The binder covers a largely helical surface of the bacterial addiction module toxin RelE, along with a strand near its N-terminus. This surface mixes hydrophobic and aromatic side chains with charges of both signs.

Target: MLKNLYWIASARKDMKEMPEEVQDVFGYALHLAQCGKKHSDAKVMTGFSGAGVLEVVEDYETDTYRAVYTVKIEDAVYVLHVFKKKSKKGIATPKPDMDKIRERLKQAEEHANSLRGK

Starting antibody Fv: VH: QVHLVQSGAEVKEPGSSVTVSCKASGGTFRGYFVSWVRQAPGQGLEWMGGILPDFGHETSAQRFQGRVTFTADESTTTVYMDLSSLRSDDTAVYYCARINLKHWLFGGKGIDDEGYSWGQGTLVTVSS VL: EIVMTQSPATLSLSSGERATLSCRASRSIDDNLAWYQQKPGQAPRLLIYDASDRFTGFSARFAGSGSGTEFTLTISSLQSEDSAIYYCQQNYDTALRTFGQGTKVEIK

Predicted structure:
Amino acid sequence: MLKNLYWIASARKDMKEMPEEVQDVFGYALHLAQCGKKHSDAKVMTGFSGAGVLEVVEDYETDTYRAVYTVKIEDAVYVLHVFKKKSKKGIATPKPDMDKIRERLKQAEEHANSLRGK
Amino acid sequence: QVHLVQSGAEVKEPGSSVTVSCKASGGTFRGYFVSWVRQAPGQGLEWMGGILPDFGHETSAQRFQGRVTFTADESTTTVYMDLSSLRSDDTAVYYCARINLKHWLFGGKGIDDEGYSWGQGTLVTVSS
Amino acid sequence: EIVMTQSPATLSLSSGERATLSCRASRSIDDNLAWYQQKPGQAPRLLIYDASDRFTGFSARFAGSGSGTEFTLTISSLQSEDSAIYYCQQNYDTALRTFGQGTKVEIK
Repeated sequence: MLKNLYWIASARKDMKEMPEEVQDVFGYALHLAQCGKKHSDAKVMTGFSGAGVLEVVEDYETDTYRAVYTVKIEDAVYVLHVFKKKSKKGIATPKPDMDKIRERLKQAEEHANSLRGK
Repeated sequence: QVHLVQSGAEVKEPGSSVTVSCKASGGTFRGYFVSWVRQAPGQGLEWMGGILPDFGHETSAQRFQGRVTFTADESTTTVYMDLSSLRSDDTAVYYCARINLKHWLFGGKGIDDEGYSWGQGTLVTVSS
Repeated sequence: EIVMTQSPATLSLSSGERATLSCRASRSIDDNLAWYQQKPGQAPRLLIYDASDRFTGFSARFAGSGSGTEFTLTISSLQSEDSAIYYCQQNYDTALRTFGQGTKVEIK
């Protein structure tokens, strides 16, 4: 059975602004997640224990693009954040992006609660 | 330019099954969702489901679950819709459409005929 | 299931008039709305996507607008070739796509 796919805040708009090649990769990864599968390059993000928060990374030209999504909230896929990270040093997610992911994870949980009809 | 060609019209008896094929020429199904839509005479459009041939995952609208199956043959660039236990209200024109996966999932600018195209339709008539 | 409701069922106008077609969703779908044009004996053609973006090959006379639950397709100067049935479709629910029942546009 295909899981529903939901987009939090500006995530869908941000995805549509990515290069076409990045959109293709992230679309494939998200559809695999809907099918209950994990893209081979998707990795579990630390610091979100129990929520099933995943990240897929695509390098395109001189930039690195990331899509962060969860697979365990109400048997759905929630896309939390899609962004470009210019390389400065290391591979760590910038703090502003981590803050957005945390905030949007709460929004995803709220959305799922509203669907339960309490 | 991609061109989707569907199999010819069929007349079927109630209780039988039908297979409608959808072949892509001048293109591929890799990276594309193949959506199926039917239209009964004088009626609107009804989404049936589809398949992403890349890993063979199919989905169907709840009213067709248990009766419809979608399969793909990558060697011939053909997708198949199999509908079983036919009834007279299954009489319809059946369309396939090839839609770039990203457009299917989230839309976007730059979608053109290469990224979204339809077959010509296949009339299936179930005699009463 | 997201129900899409179109009005009117039939819109009969003279050439050159402005046609206004409405589509309402049973819940918010943001801008995840497409319009299709279908002429007799033909497959549907994508006309508008993302509520307001016109597909390649359609005249600027076609304009889509709206977001959330209420959407409009406007044909600013109706031509004989615009006679067709127009369907809206929500793209919000990737597991179950749904169409409106259609609006037939006729030239008197």

All structures and binding outcomes here come from computation, and none has been measured. Numbering is sequential along each chain. Binder residues are marked VH or VL, and unmarked contact partners belong to the target.

## Step 1

If the binder carried VH L101D, would its binding get stronger? No, it is predicted to weaken greatly.

This CDR-H3 leucine rests against target Y28 and H31, whereas the aspartate variant cannot be placed reliably. Burying a charge against those rings is probably costly.

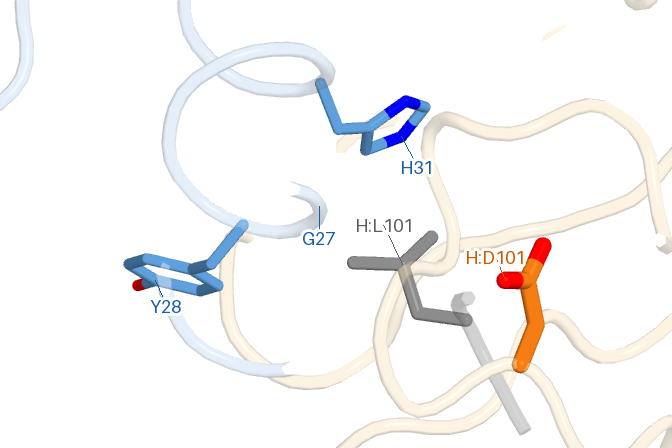
VH L101D, overlaid on the earlier pose near target G27, Y28 and H31, with old side chains gray, new ones orange and target residues blue. These views use one predicted model apiece and draw its polar contacts as dashes; the text goes by what most predictions agree on, which may be fewer bonds.

## Step 2

May I ask whether VH L52N and D54I with VL R27L and Y92F are bad news for binding? Yes, the prediction is very bad news.

VH N52 keeps the leucine's contact with H31 and adds a hydrogen bond. However, VH 54 loses its faint touch on Y28, VL 27 leaves H111 and L115, and VL F92 only grazes Y6, where tyrosine sat firmly. No single swap can be blamed.

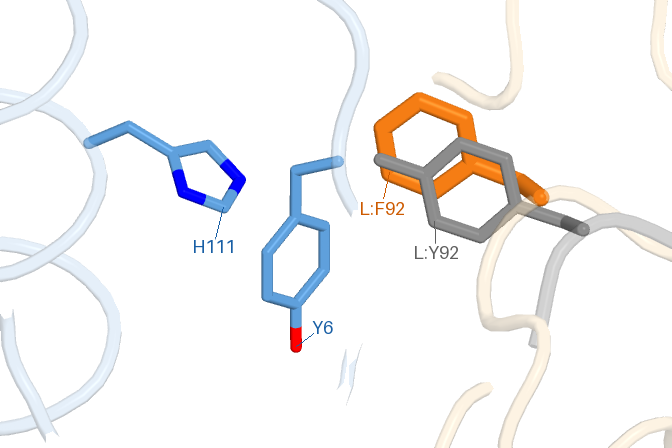
VL Y92F with target Y6 and H111.

## Step 3

Is my colleague right that VL D93H binds more poorly than the working design? Yes, predicted binding is weaker.

The CDR-L3 aspartate only brushes N4, while histidine lies against Y6 and hydrogen-bonds to it. These added contacts do not explain the loss.

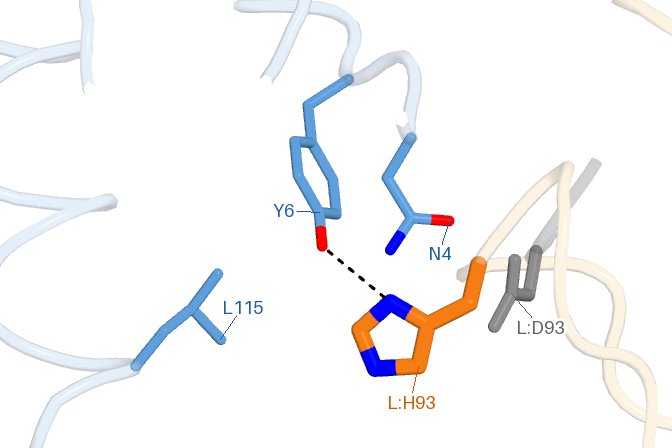
VL D93H with target N4, Y6 and L115.

## Step 4

Would VH F33N, L52A and T59M with VL T94I strengthen binding? No, it is expected to fall sharply.

VH A52 and M59 still meet H31 and L2, respectively, and VH N33 now skims H31. VL 94 trades a hydrogen bond with Q34 for contact with L5, and VH L101 loses Y28. Smaller side chains may leave the area around H31 poorly filled, though the swaps are not tested separately.

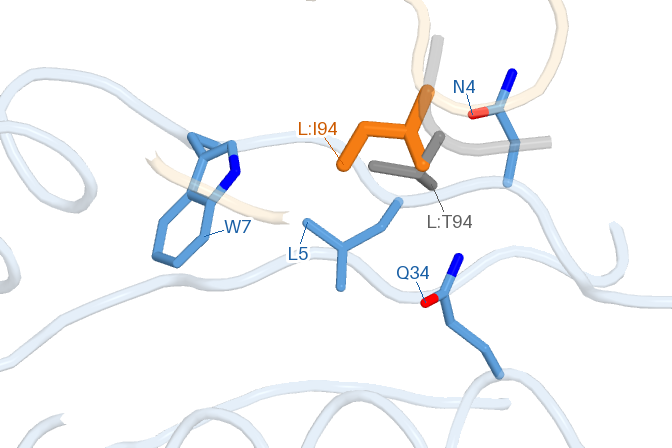
VL T94I with target N4, L5, W7 and Q34.

## Step 5

Is VH F106V bad news for binding? Yes, the predicted loss is large.

This CDR-H3 phenylalanine nestles among W7, R12, M15 and Q23. Valine keeps W7, M15 and the backbone hydrogen bond to R12 and touches K16, but no longer presses against R12 or Q23. It seems too small to fill the pocket.

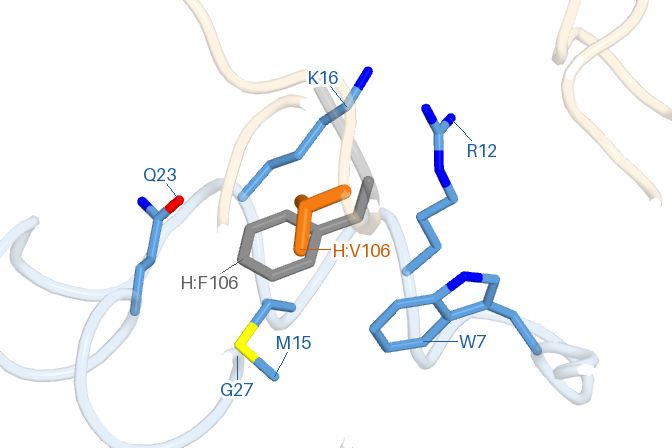
VH F106V with target W7, R12, M15, K16, Q23 and G27.

## Step 6

My colleague thinks VL N32Y binds more poorly than the working design; do you agree? No, modelled binding is comparable.

The CDR-L1 asparagine hydrogen-bonds to R12, while tyrosine leans on R12 and W7 instead. The exchange appears even, so the working design keeps asparagine.

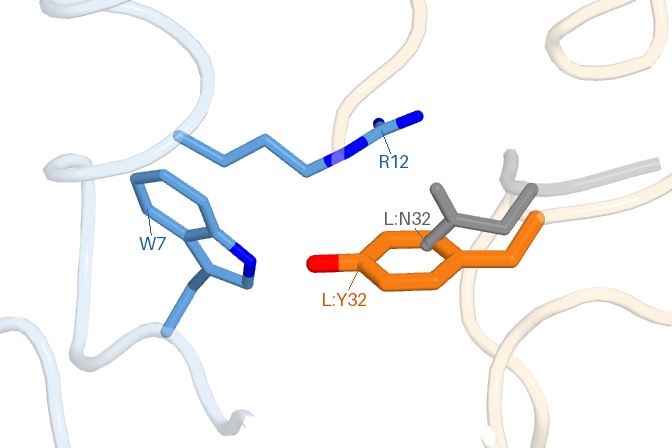
VL N32Y with target W7 and R12.

## Step 7

With VH L52E, L101F and F106D plus VL Y92W, would binding get stronger? No, it is predicted to become far weaker.

The original residues cover H31, Y28, the W7 pocket and Y6, but the variant has no dependable pose. Acids replacing hydrophobic side chains at VH 52 and 106 are plausible culprits, although the larger rings could also crowd the interface.

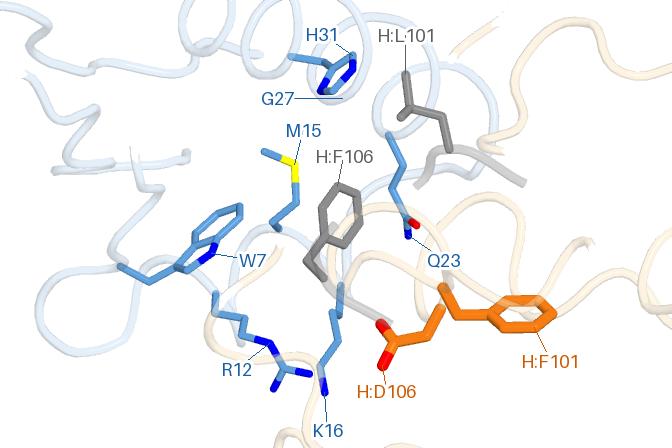
VH F106D and L101F, overlaid on the earlier pose near target W7, R12, M15 and H31.

## Step 8

Could you tell me whether VH L52F, F55L, K102F and G107P are bad news? Yes, computed binding drops steeply.

VH F52 reaches L2 as well as H31, but VH L55 gives up Y28 and L32. VH F102 cannot keep lysine's salt bridges to E20 and D24, although VH K109 takes them over. VH 107 stays marginal to the interface, while VH F106 loses its backbone hydrogen bond to R12. Any of these losses could contribute.

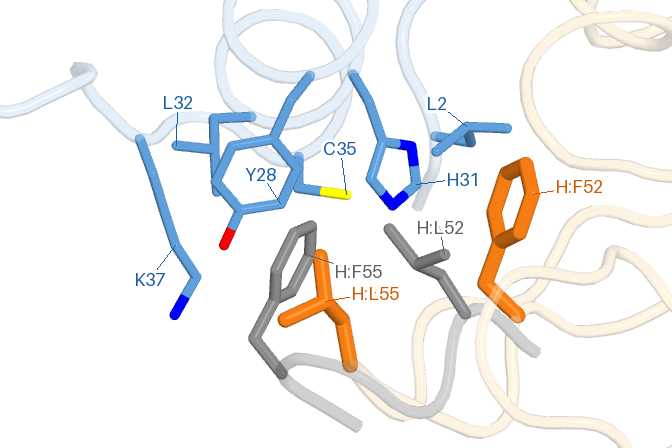
VH F55L and L52F with target L2, Y28, H31, L32, C35 and K37.

## Step 9

Is it true that VH G107P alone binds more poorly than the working design? Yes, much more poorly in the prediction.

Both residues only graze R12 and K16, yet VH F106 again loses its backbone hydrogen bond, and VH F55 slips off H31. Proline probably distorts the loop. It is damaging enough that step 8 says little about its companion swaps.

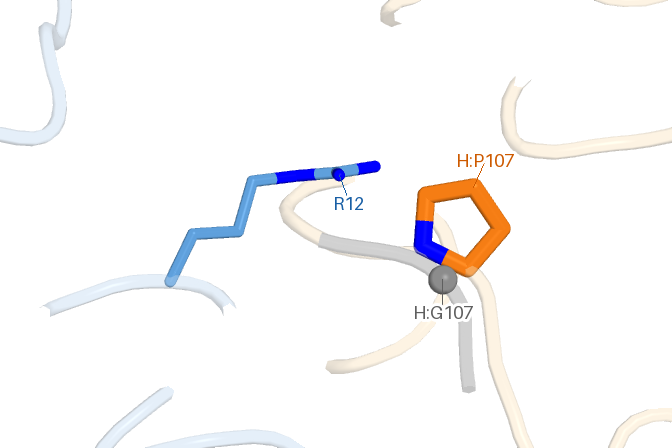
VH G107P with target R12.

## Step 10

If the binder carried VH H57G, would it bind more strongly? No, it is expected to weaken.

The CDR-H2 histidine sits against C35, which glycine scarcely reaches. New contacts appear elsewhere with L2, N4 and L5, but apparently do not make up for the missing side chain.

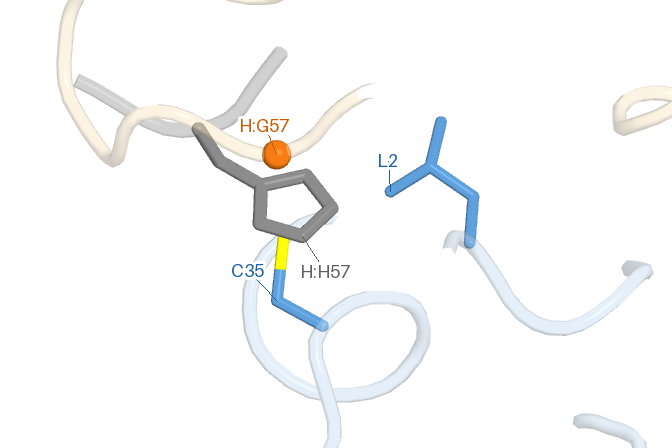
VH H57G with target L2 and C35.

## Step 11

Is VL D31G bad news for binding? No, the prediction is neither good nor bad.

Glycine gives up the aspartate's salt bridge with R12. That link seems dispensable, perhaps because VL D50 also pairs with this arginine. The working design stays unchanged.

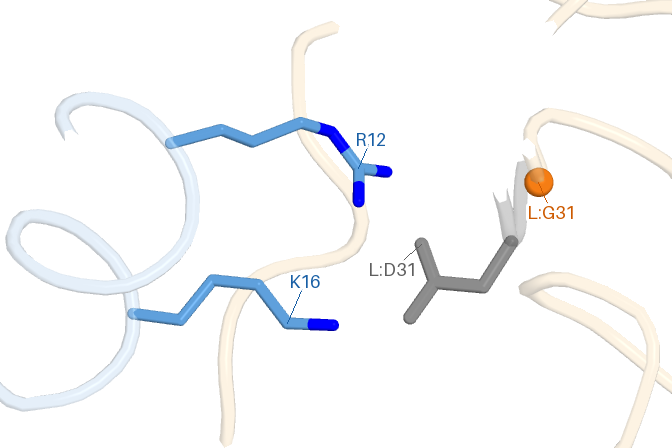
VL D31G with target R12 and K16.

## Step 12

Do VH N100H, L105R and F106L with VL D31T bind more poorly, as my colleague suspects? Yes, predicted binding is far poorer.

VH 105 leaves L5 and G27 and brings a positive charge close to K16. VH 106 loses its pocket, VH 100 no longer brushes D24, and VL 31 trades its R12 salt bridge for a hydrogen bond. The pose shifts, pulling VH L52 and F55 off H31. Losing the hydrophobic loop tip is a likely cause, though it is not isolated.

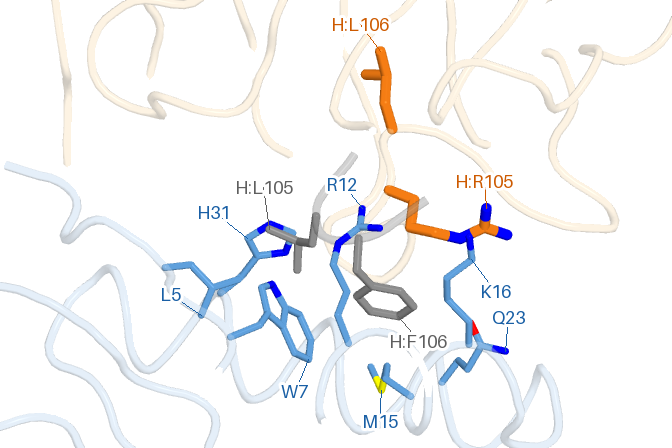
VH L105R and F106L with target L5, W7, R12, M15, K16, Q23 and H31.

## Step 13

Would VL N32Q strengthen binding? Yes, it is predicted to get stronger, and this variant becomes the working design.

Glutamine lies against R12 in place of asparagine's hydrogen bond. Tyrosine also touches R12 without a gain, so the benefit may come from the fit of a longer, flexible side chain.

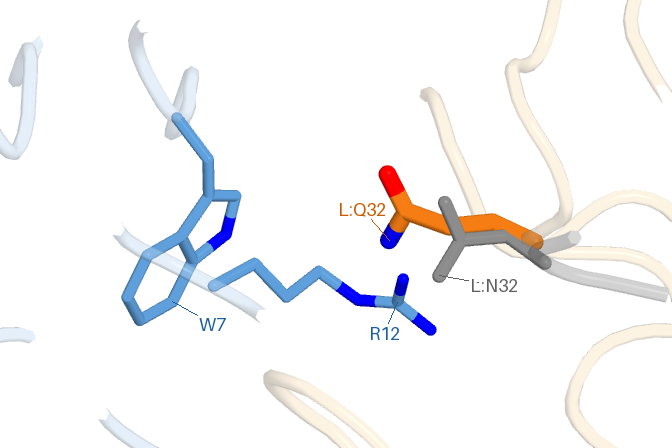
VL N32Q with target W7 and R12.

## Step 14

May I ask whether adding VH W104Y, F106M and G108Y with VL Y92D is bad news? Yes, modelled binding declines.

Both new tyrosines lose the faint contacts of their predecessors. VH M106 stays in the pocket and reaches F26, but lets go of R12. VL 92 abandons Y6 and a hydrogen bond to H111 for a salt bridge with R12, while VL D31 and D50 lose theirs to that arginine. The new acid may simply displace existing partners.

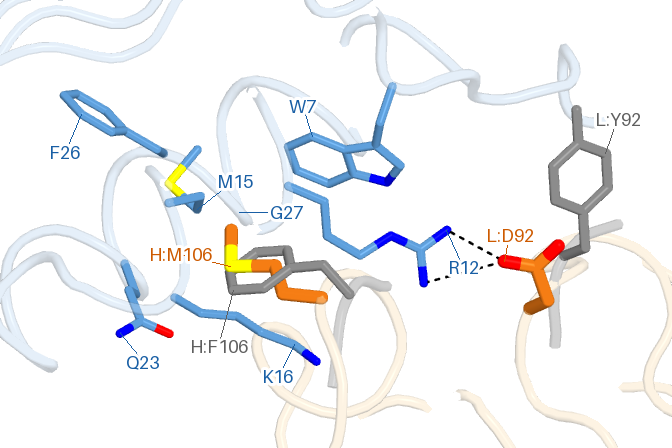
VH F106M and VL Y92D with target W7, R12, M15, K16, Q23, F26 and G27.

## Step 15

Is my colleague right that VH W104F and G107S with VL Q32M and A95T bind more poorly than the working design? No, they are predicted to bind more strongly, and all are kept.

VL M32 still lies along R12, and VL T95 settles against L2 and N4, which alanine hardly reaches. VH F104 makes no lasting contact, and VH S107 skims R12 and K16. Elsewhere, VH K102 gains a salt bridge with E20, and VH K109 hydrogen-bonds to the M18 backbone. The credit belongs to the set as a whole.

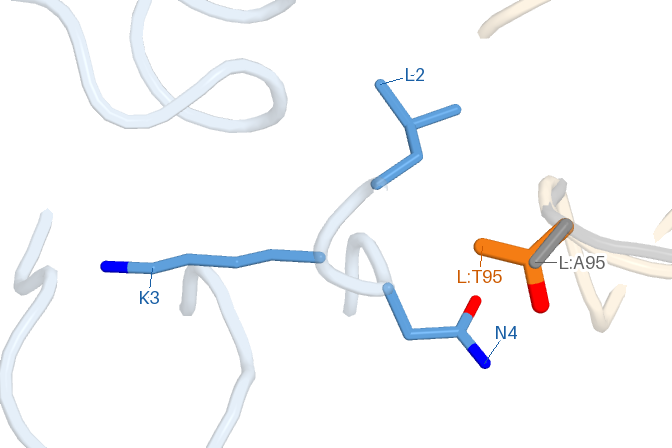
VL A95T with target L2, K3 and N4.

## The resulting design

The best design overall carries VH W104F and G107S with VL N32M and A95T. It is predicted to bind better than the start, with a confidently modelled interface.

Final Fv: VH: QVHLVQSGAEVKEPGSSVTVSCKASGGTFRGYFVSWVRQAPGQGLEWMGGILPDFGHETSAQRFQGRVTFTADESTTTVYMDLSSLRSDDTAVYYCARINLKHFLFSGKGIDDEGYSWGQGTLVTVSS VL: EIVMTQSPATLSLSSGERATLSCRASRSIDDMLAWYQQKPGQAPRLLIYDASDRFTGFSARFAGSGSGTEFTLTISSLQSEDSAIYYCQQNYDTTLRTFGQGTKVEIK

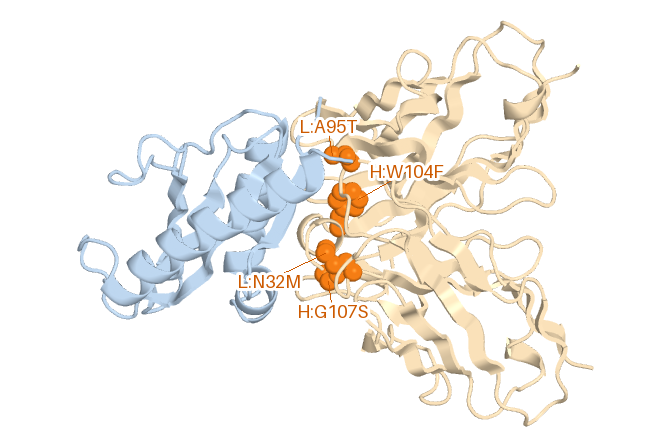
The final complex, with the target pale blue, the binder pale orange and side chains that differ from the start as orange spheres.

The predictions favor a hydrophobic core: a large ring at VH 106 among target W7, R12, M15 and Q23, leucine at VH 101 against Y28 and H31, and histidine at VH 57 covering C35. The best design also retains VH L52, F55 and L105 and VL Y92, though these are only changed in groups.

Around that core, the favored design matches charges, with VH K102 facing target E20 and D24, and VL D50 facing R12 and K16. A flexible, uncharged side chain at VL 32 suits R12, and threonine at VL 95 fits beside L2 and N4. The salt bridge from VL 31 appears optional.

The predictions disfavor charges in the hydrophobic core, small side chains at VH 57 or 106, histidine at VL 93, and proline at VH 107, where the winning design accommodates serine.